Researcher: A proline sits on a helix of our target, bacterial small ribosomal subunit protein uS5, near strand isoleucines and charged side chains. The binder is a 65-residue minibinder.

Target: MIEQKDETKLEERILTIKRVTKKTTGGNYVTFSALVVVGNGRGSVGIGLGRGLEVPQAIRKAVTQAKKHMLDVPIYKSTIPHEVKLKYKAGFVLLRPAPEGTGLKIGSVARVIFDLAGIHNASGKIIGSRNQTVNTYLIMEALKSLKARSLPVEEKKDK

Starting binder: PSEEEEKEFLKSFLKSILEFIGIDPYDSSEEILRKAAEYRERAEDPAVGKNIFKAIKELLKVRDQ

Structure prediction before any mutation:
Amino acid sequence: MIEQKDETKLEERILTIKRVTKKTTGGNYVTFSALVVVGNGRGSVGIGLGRGLEVPQAIRKAVTQAKKHMLDVPIYKSTIPHEVKLKYKAGFVLLRPAPEGTGLKIGSVARVIFDLAGIHNASGKIIGSRNQTVNTYLIMEALKSLKARSLPVEEKKDK
Amino acid sequence: PSEEEEKEFLKSFLKSILEFIGIDPYDSSEEILRKAAEYRERAEDPAVGKNIFKAIKELLKVRDQ
Repeated sequence: MIEQKDETKLEERILTIKRVTKKTTGGNYVTFSALVVVGNGRGSVGIGLGRGLEVPQAIRKAVTQAKKHMLDVPIYKSTIPHEVKLKYKAGFVLLRPAPEGTGLKIGSVARVIFDLAGIHNASGKIIGSRNQTVNTYLIMEALKSLKARSLPVEEKKDK
Repeated sequence: PSEEEEKEFLKSFLKSILEFIGIDPYDSSEEILRKAAEYRERAEDPAVGKNIFKAIKELLKVRDQ
């Protein structure tokens, strides 16, 4: 038996790659960090932050971490079910649902996360931080706070 | 089985890196390497650019086998 449903259609996107200088008493040396998003386009999305002596190693570790901590996001009609306002440390995020056809009106980091999660219509704003890693975690915390809607009211009307 | 899975993983990996730096994954290996070298020269952090270029070179070798 192969458990394909967890691994099929998982896409990976790299959000940032940074040089990290590690200070030692004898001097400095260079490592790399990578921030990665994985998602199935159907509500499951994860992020990971990896570090390595070379970029591929950092990305590999980031992907492994992201796959271990996937988040299930409630999605309704390709948008989020409700508005969320979240403060986390020095950052603030506002996310709003949007009707079909609106697209993603939000910063590029959040756009990637939403696309991989299968959120194709939403708006939002991040205030108080320009750090891509912080913003990524803030968005994931906001997505964690989403509550599923009371569905099948439309289903009761269906044929 | 394992060998084929690793090859598919490496293809997806190469695609992710190329998309990150704005290179069309469908370009030829020669064109990809040329554009990756240009990225290396324009990268905000030269250490990141050099390491990405090295990674692309190695991944293209695996793809082109």

Modeller: That proline is P56, and the binder meets the site with helices 1 and 3. Every structure and binding effect here is computed, not measured. Each mutant is compared with the baseline, the best design so far.

Researcher: Binder A55, in helix 3, rests against target P56. What does A55→G do?

Modeller: It gives a large predicted loss, with no reliable placement on the target. Glycine removes the methyl group that meets the proline and probably loosens the helix too.

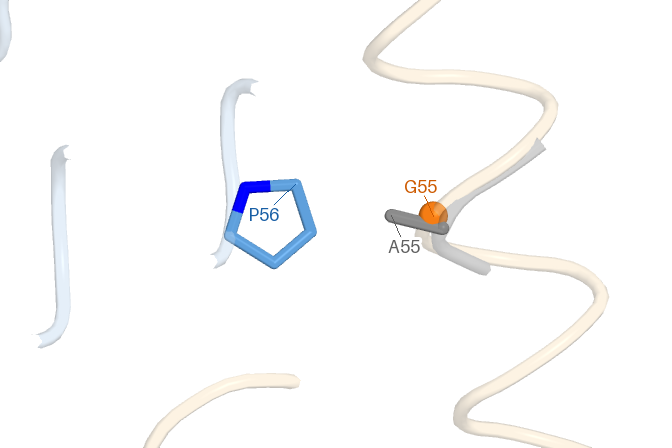
A55→G beside target P56, with the old side chain gray, the new one orange and target residues blue. These views use one predicted model apiece and draw its polar contacts as dashes; the text counts only contacts that most of the models share.

Researcher: And F9→N/F20→I/D45→W? In helix 1, F9 touches target R60 and F20 covers target I14, T16 and I17. Loop residue D45 forms a salt bridge with target R19.

Modeller: The mutant ranks far worse, and its pose is uncertain. Losing either aromatic ring or the charge pair could be responsible.

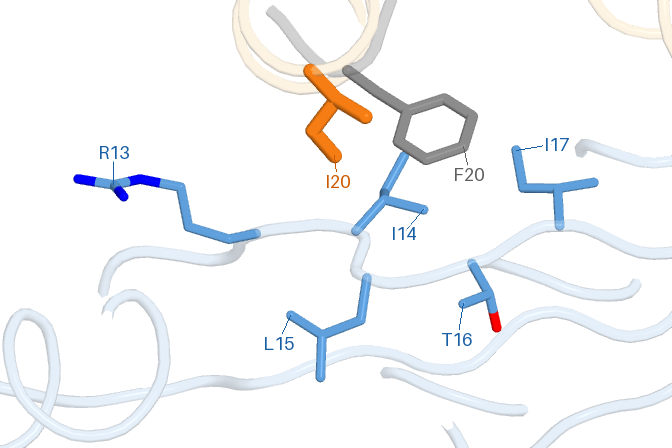
F20→I, overlaid on the baseline pose, near target I14, T16 and I17.

Researcher: Binder N51, in helix 3, lies against target F32, E54 and V55, hydrogen bonding to the V55 backbone. How does N51→Y fare?

Modeller: It comes out far behind in the prediction, without a dependable pose. Tyrosine is probably too bulky to keep that hydrogen bond.

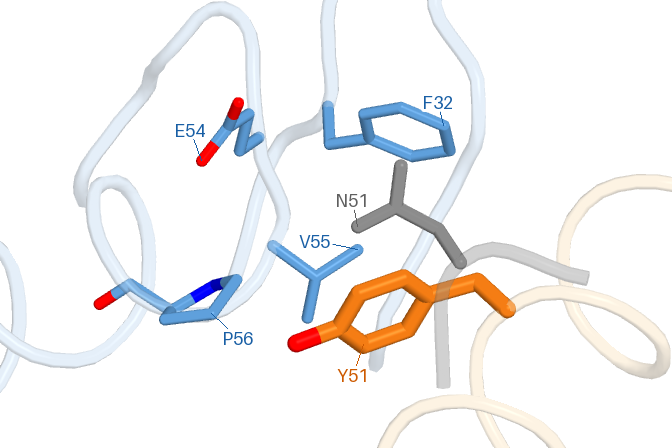
N51→Y beside target F32, E54, V55 and P56.

Researcher: What about F9→P/F20→R/D45→H, again changing the partners of target R60, the I14 strand and R19?

Modeller: A large predicted loss, with no clear docking. Proline may disrupt helix 1, arginine brings charge to a hydrophobic patch, and histidine lacks aspartate's negative charge, but their effects can't be separated.

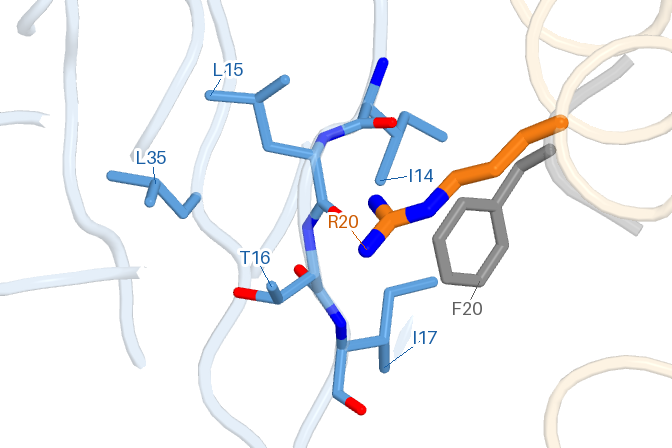
F20→R, overlaid on the baseline pose, near target I14, I17 and L35.

Researcher: Binder F13 touches target P56 and I59, binder I17 meets target I59, and binder V48 nestles among target I17, K18, R19 and F32. What happens with F13→L/I17→W/V48→Y?

Modeller: It is predicted to bind far worse, and no trustworthy complex emerges. The new rings may crowd spaces that suit smaller branched side chains.

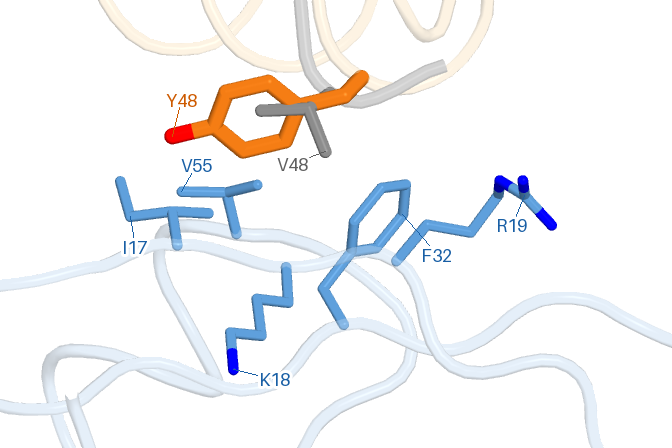
V48→Y, overlaid on the baseline pose, among target I17, K18, R19 and F32.

Researcher: Take F13→L/N51→E/I52→E. Besides the partners of target P56 and the V55 backbone, it changes binder I52, which touches target I17 and V55.

Modeller: That ranks far worse and leaves the placement unresolved. Burying a carboxylate at position 52 is a plausible cost, though it isn't tested alone.

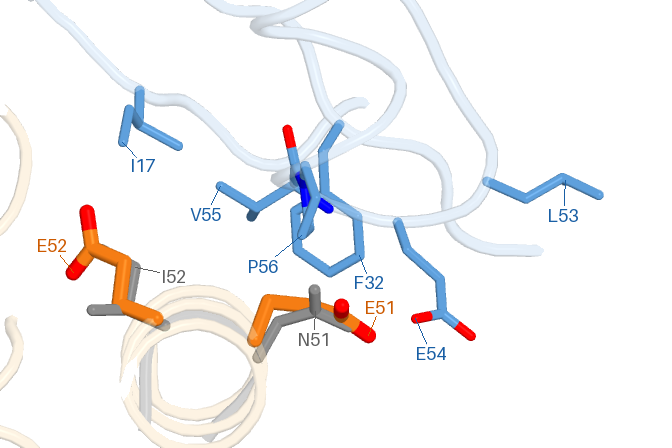
N51→E/I52→E, overlaid on the baseline pose, near target I17, E54 and V55.

Researcher: And F20→K/V48→F/N51→D, where the old residues meet the target's strands and V55?

Modeller: It falls far behind in the prediction, with no settled pose. Lysine may cover the isoleucines poorly, phenylalanine may not fit at 48, and aspartate cannot donate a hydrogen bond as an amide can.

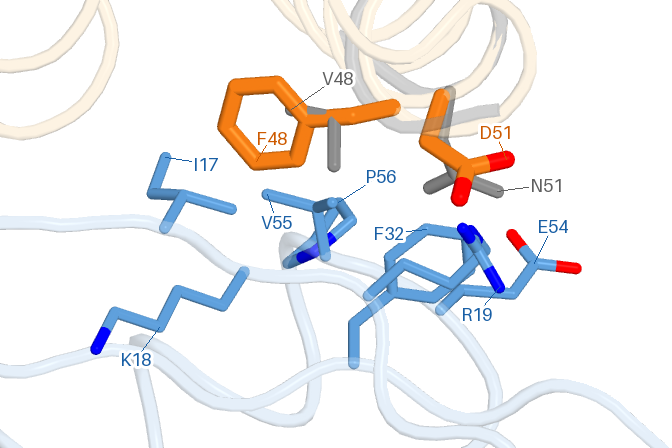
V48→F/N51→D, overlaid on the baseline pose, near target R19, F32 and V55.

Researcher: Back at the alanine against target P56, what does A55→M give?

Modeller: A large predicted loss, and no credible pose. Since glycine also loses, the likely preference is a small side chain that supports the helix.

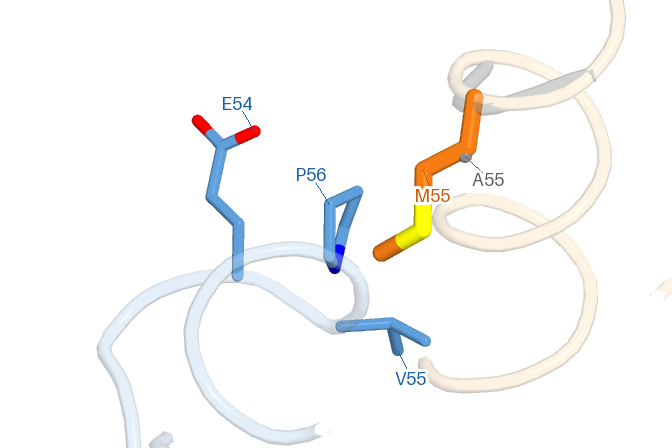
A55→M, overlaid on the baseline pose, beside target E54, V55 and P56.

Researcher: Binder F9 leans on target R60. How about F9→Y?

Modeller: It ranks far better and becomes the baseline. Tyrosine keeps the ring and adds a hydroxyl, yet makes no consistent target contact in this mutant, so its contacts don't explain the gain.

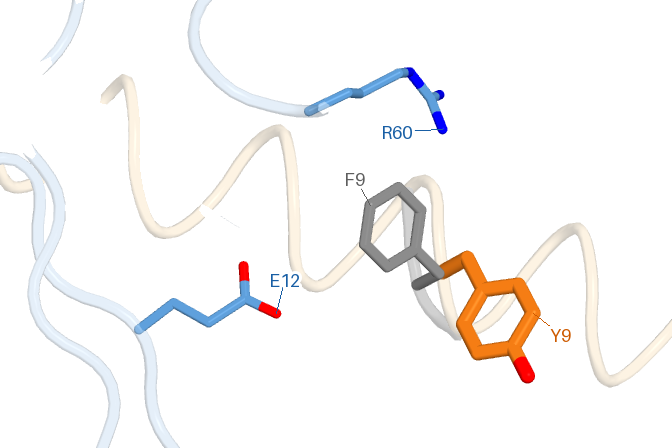
F9→Y with target E12 and R60.

Researcher: Binder F13 now touches target P56, I59 and R60, F20 spans target I14 to I17, and K54 pairs with target E54. What of F13→E/F20→Y/K54→H?

Modeller: It is predicted to bind far worse and cannot be placed reliably. A charge against the target's proline and isoleucine may be costly, as may giving up the salt bridge or adding a hydroxyl at 20.

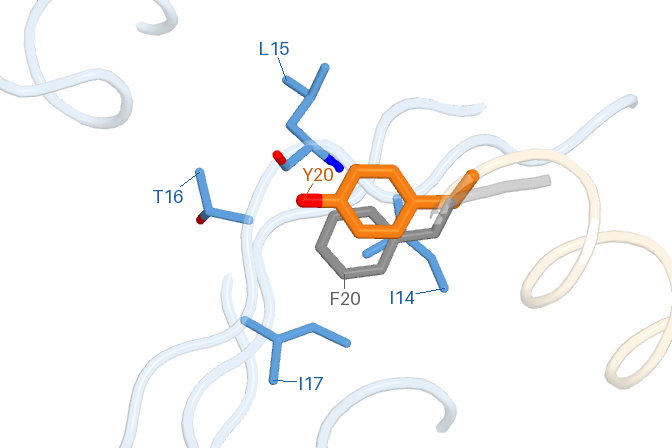
F20→Y, overlaid on the baseline pose, along target I14, L15, T16 and I17.

Researcher: L10→D/F13→W/F20→L changes the same phenylalanines, plus binder L10, which only grazes target R60. How does it rank?

Modeller: Far worse, with the binding arrangement in doubt. Tryptophan may be too large, leucine may cover less of the strand, and aspartate may destabilize helix 1.

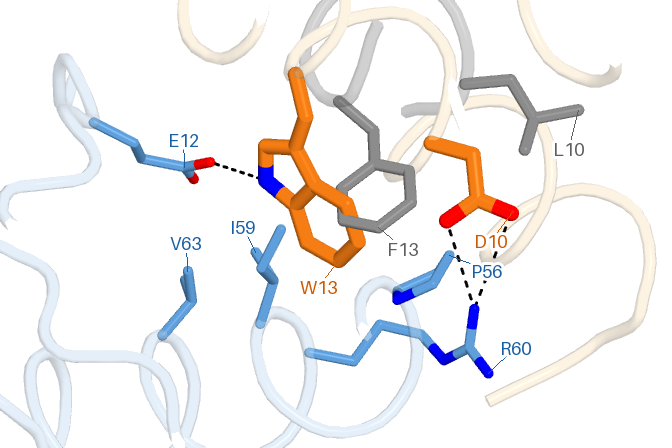
L10→D/F13→W near target P56, I59, R60 and V63.

Researcher: Binder S12 has no lasting target contact, S16 touches target I14, and N51 bonds to the target's V55 backbone. What does S12→R/S16→N/N51→Q do?

Modeller: It comes out ahead in the prediction, and all three mutations carry forward. R12 forms a salt bridge with target E12, though it also nears the positive target K67. N16 hydrogen bonds to that same glutamate and touches target I14, while Q51 keeps the asparagine's contacts.

Elsewhere, binder I17 shifts from target I59 to I14, F13 loses target R60, and I52 loses target V55. The new polar contacts may outweigh those losses, but no single mutation can take the credit.

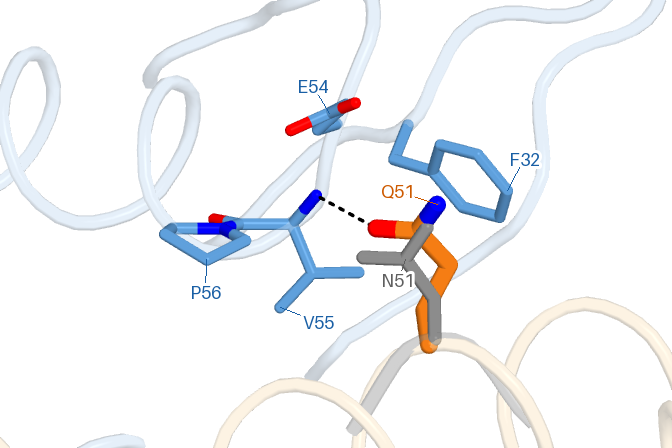
N51→Q beside target F32, E54, V55 and P56.

Researcher: With Q51 against target F32, E54 and V55, what about Q51→E?

Modeller: A predicted loss, although the contacts and backbone hydrogen bond persist. The shape hardly changes, so repulsion from target E54 is the likely cause.

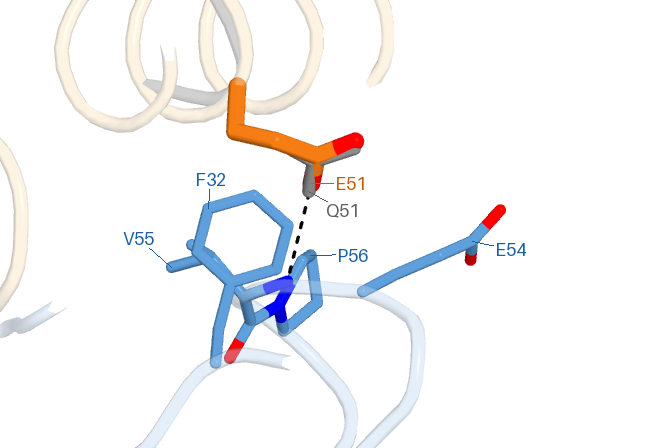
Q51→E beside target F32, E54, V55 and P56.

Researcher: Binder F13 still sits on target P56 and I59. And F13→M?

Modeller: It is predicted to bind better and becomes the baseline. Methionine touches the same residues, and binder I17 returns from target I14 to I59. A flexible hydrophobic chain may fit here more easily than a rigid ring. Leucine appears only alongside other mutations, so its own fit is unknown.

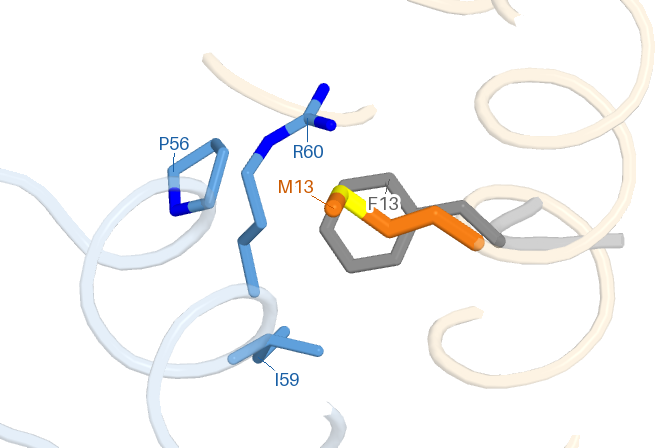
F13→M with target P56, I59 and R60.

Researcher: What does L10→E do, given that leucine just brushes target R60?

Modeller: It ranks about level, so L10 stays. Glutamate also only skims the arginine, apparently without forming a useful charge pair.

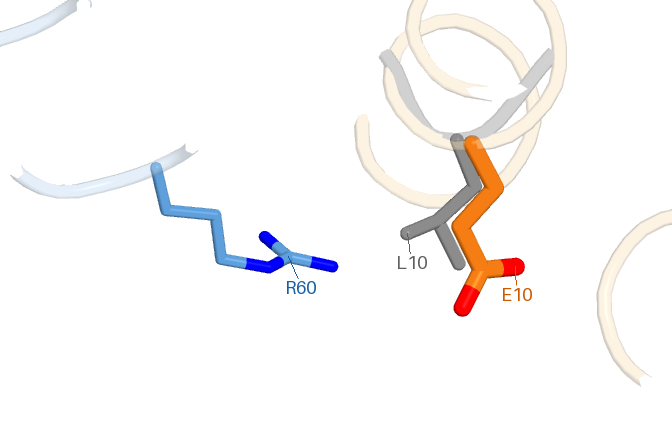
L10→E near target R60.

Researcher: Binder A47, in helix 3, touches target F32. How does A47→E compare?

Modeller: The prediction is essentially unchanged, and A47 stays. Glutamate reaches target R19 as well as F32, but perhaps adds little because binder D45 already pairs with that arginine.

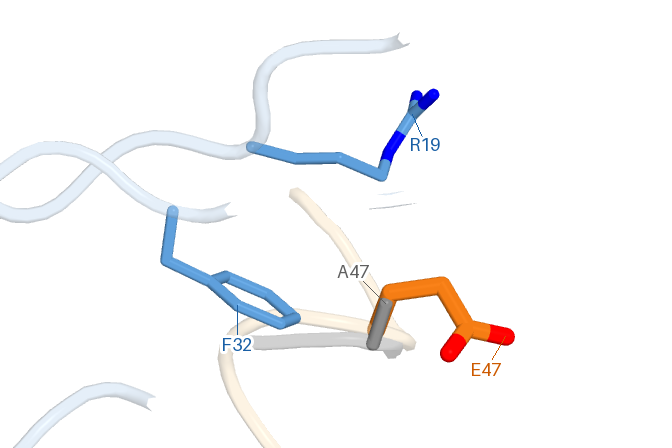
A47→E beside target R19 and F32.

Researcher: Which design ranks best overall?

Modeller: The one carrying F9→Y/S12→R/F13→M/S16→N/N51→Q. It ranks far better than the start and has a confidently predicted interface, in which Y9 does rest against target R60.

Final binder: PSEEEEKEYLKRMLKNILEFIGIDPYDSSEEILRKAAEYRERAEDPAVGKQIFKAIKELLKVRDQ

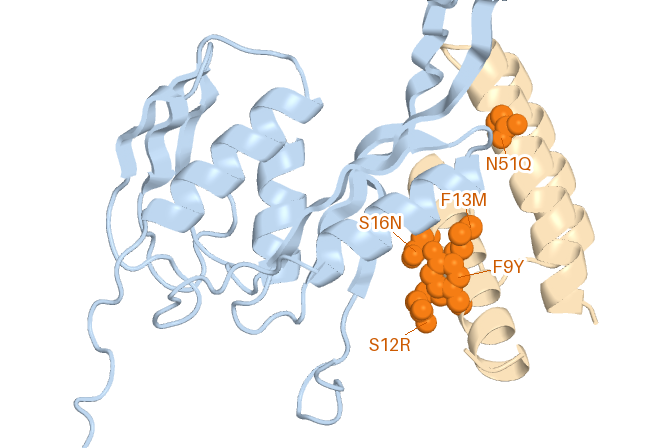
The whole final complex, with the target pale blue, the binder pale orange and side chains that differ from the start as orange spheres.

Researcher: So what does this target want from a binder?

Modeller: The predictions favor a closely fitted hydrophobic center. On the target's helix, that means alanine at binder position 55 against P56, methionine at 13 across P56 and I59, and isoleucine at 17 against I59. Binder F20, V48 and I52 cover the strands, though the evidence for these and binder I17 comes only from combined mutations.

Around that center, they favor tyrosine at 9 and a neutral amide at 51 that bonds to the target's V55 backbone. The best design also offers R12 and N16 to target E12, and pairs binder E6, D45 and K54 with target R60, R19 and E54, respectively. Extra acids at 10 or 47 bring no predicted gain.

The predictions argue against glycine or a long side chain at 55 and against an acid or a large ring at 51. Less certainly, they disfavor charges at 13, 20 or 52 and aromatic bulk at 17 or 48.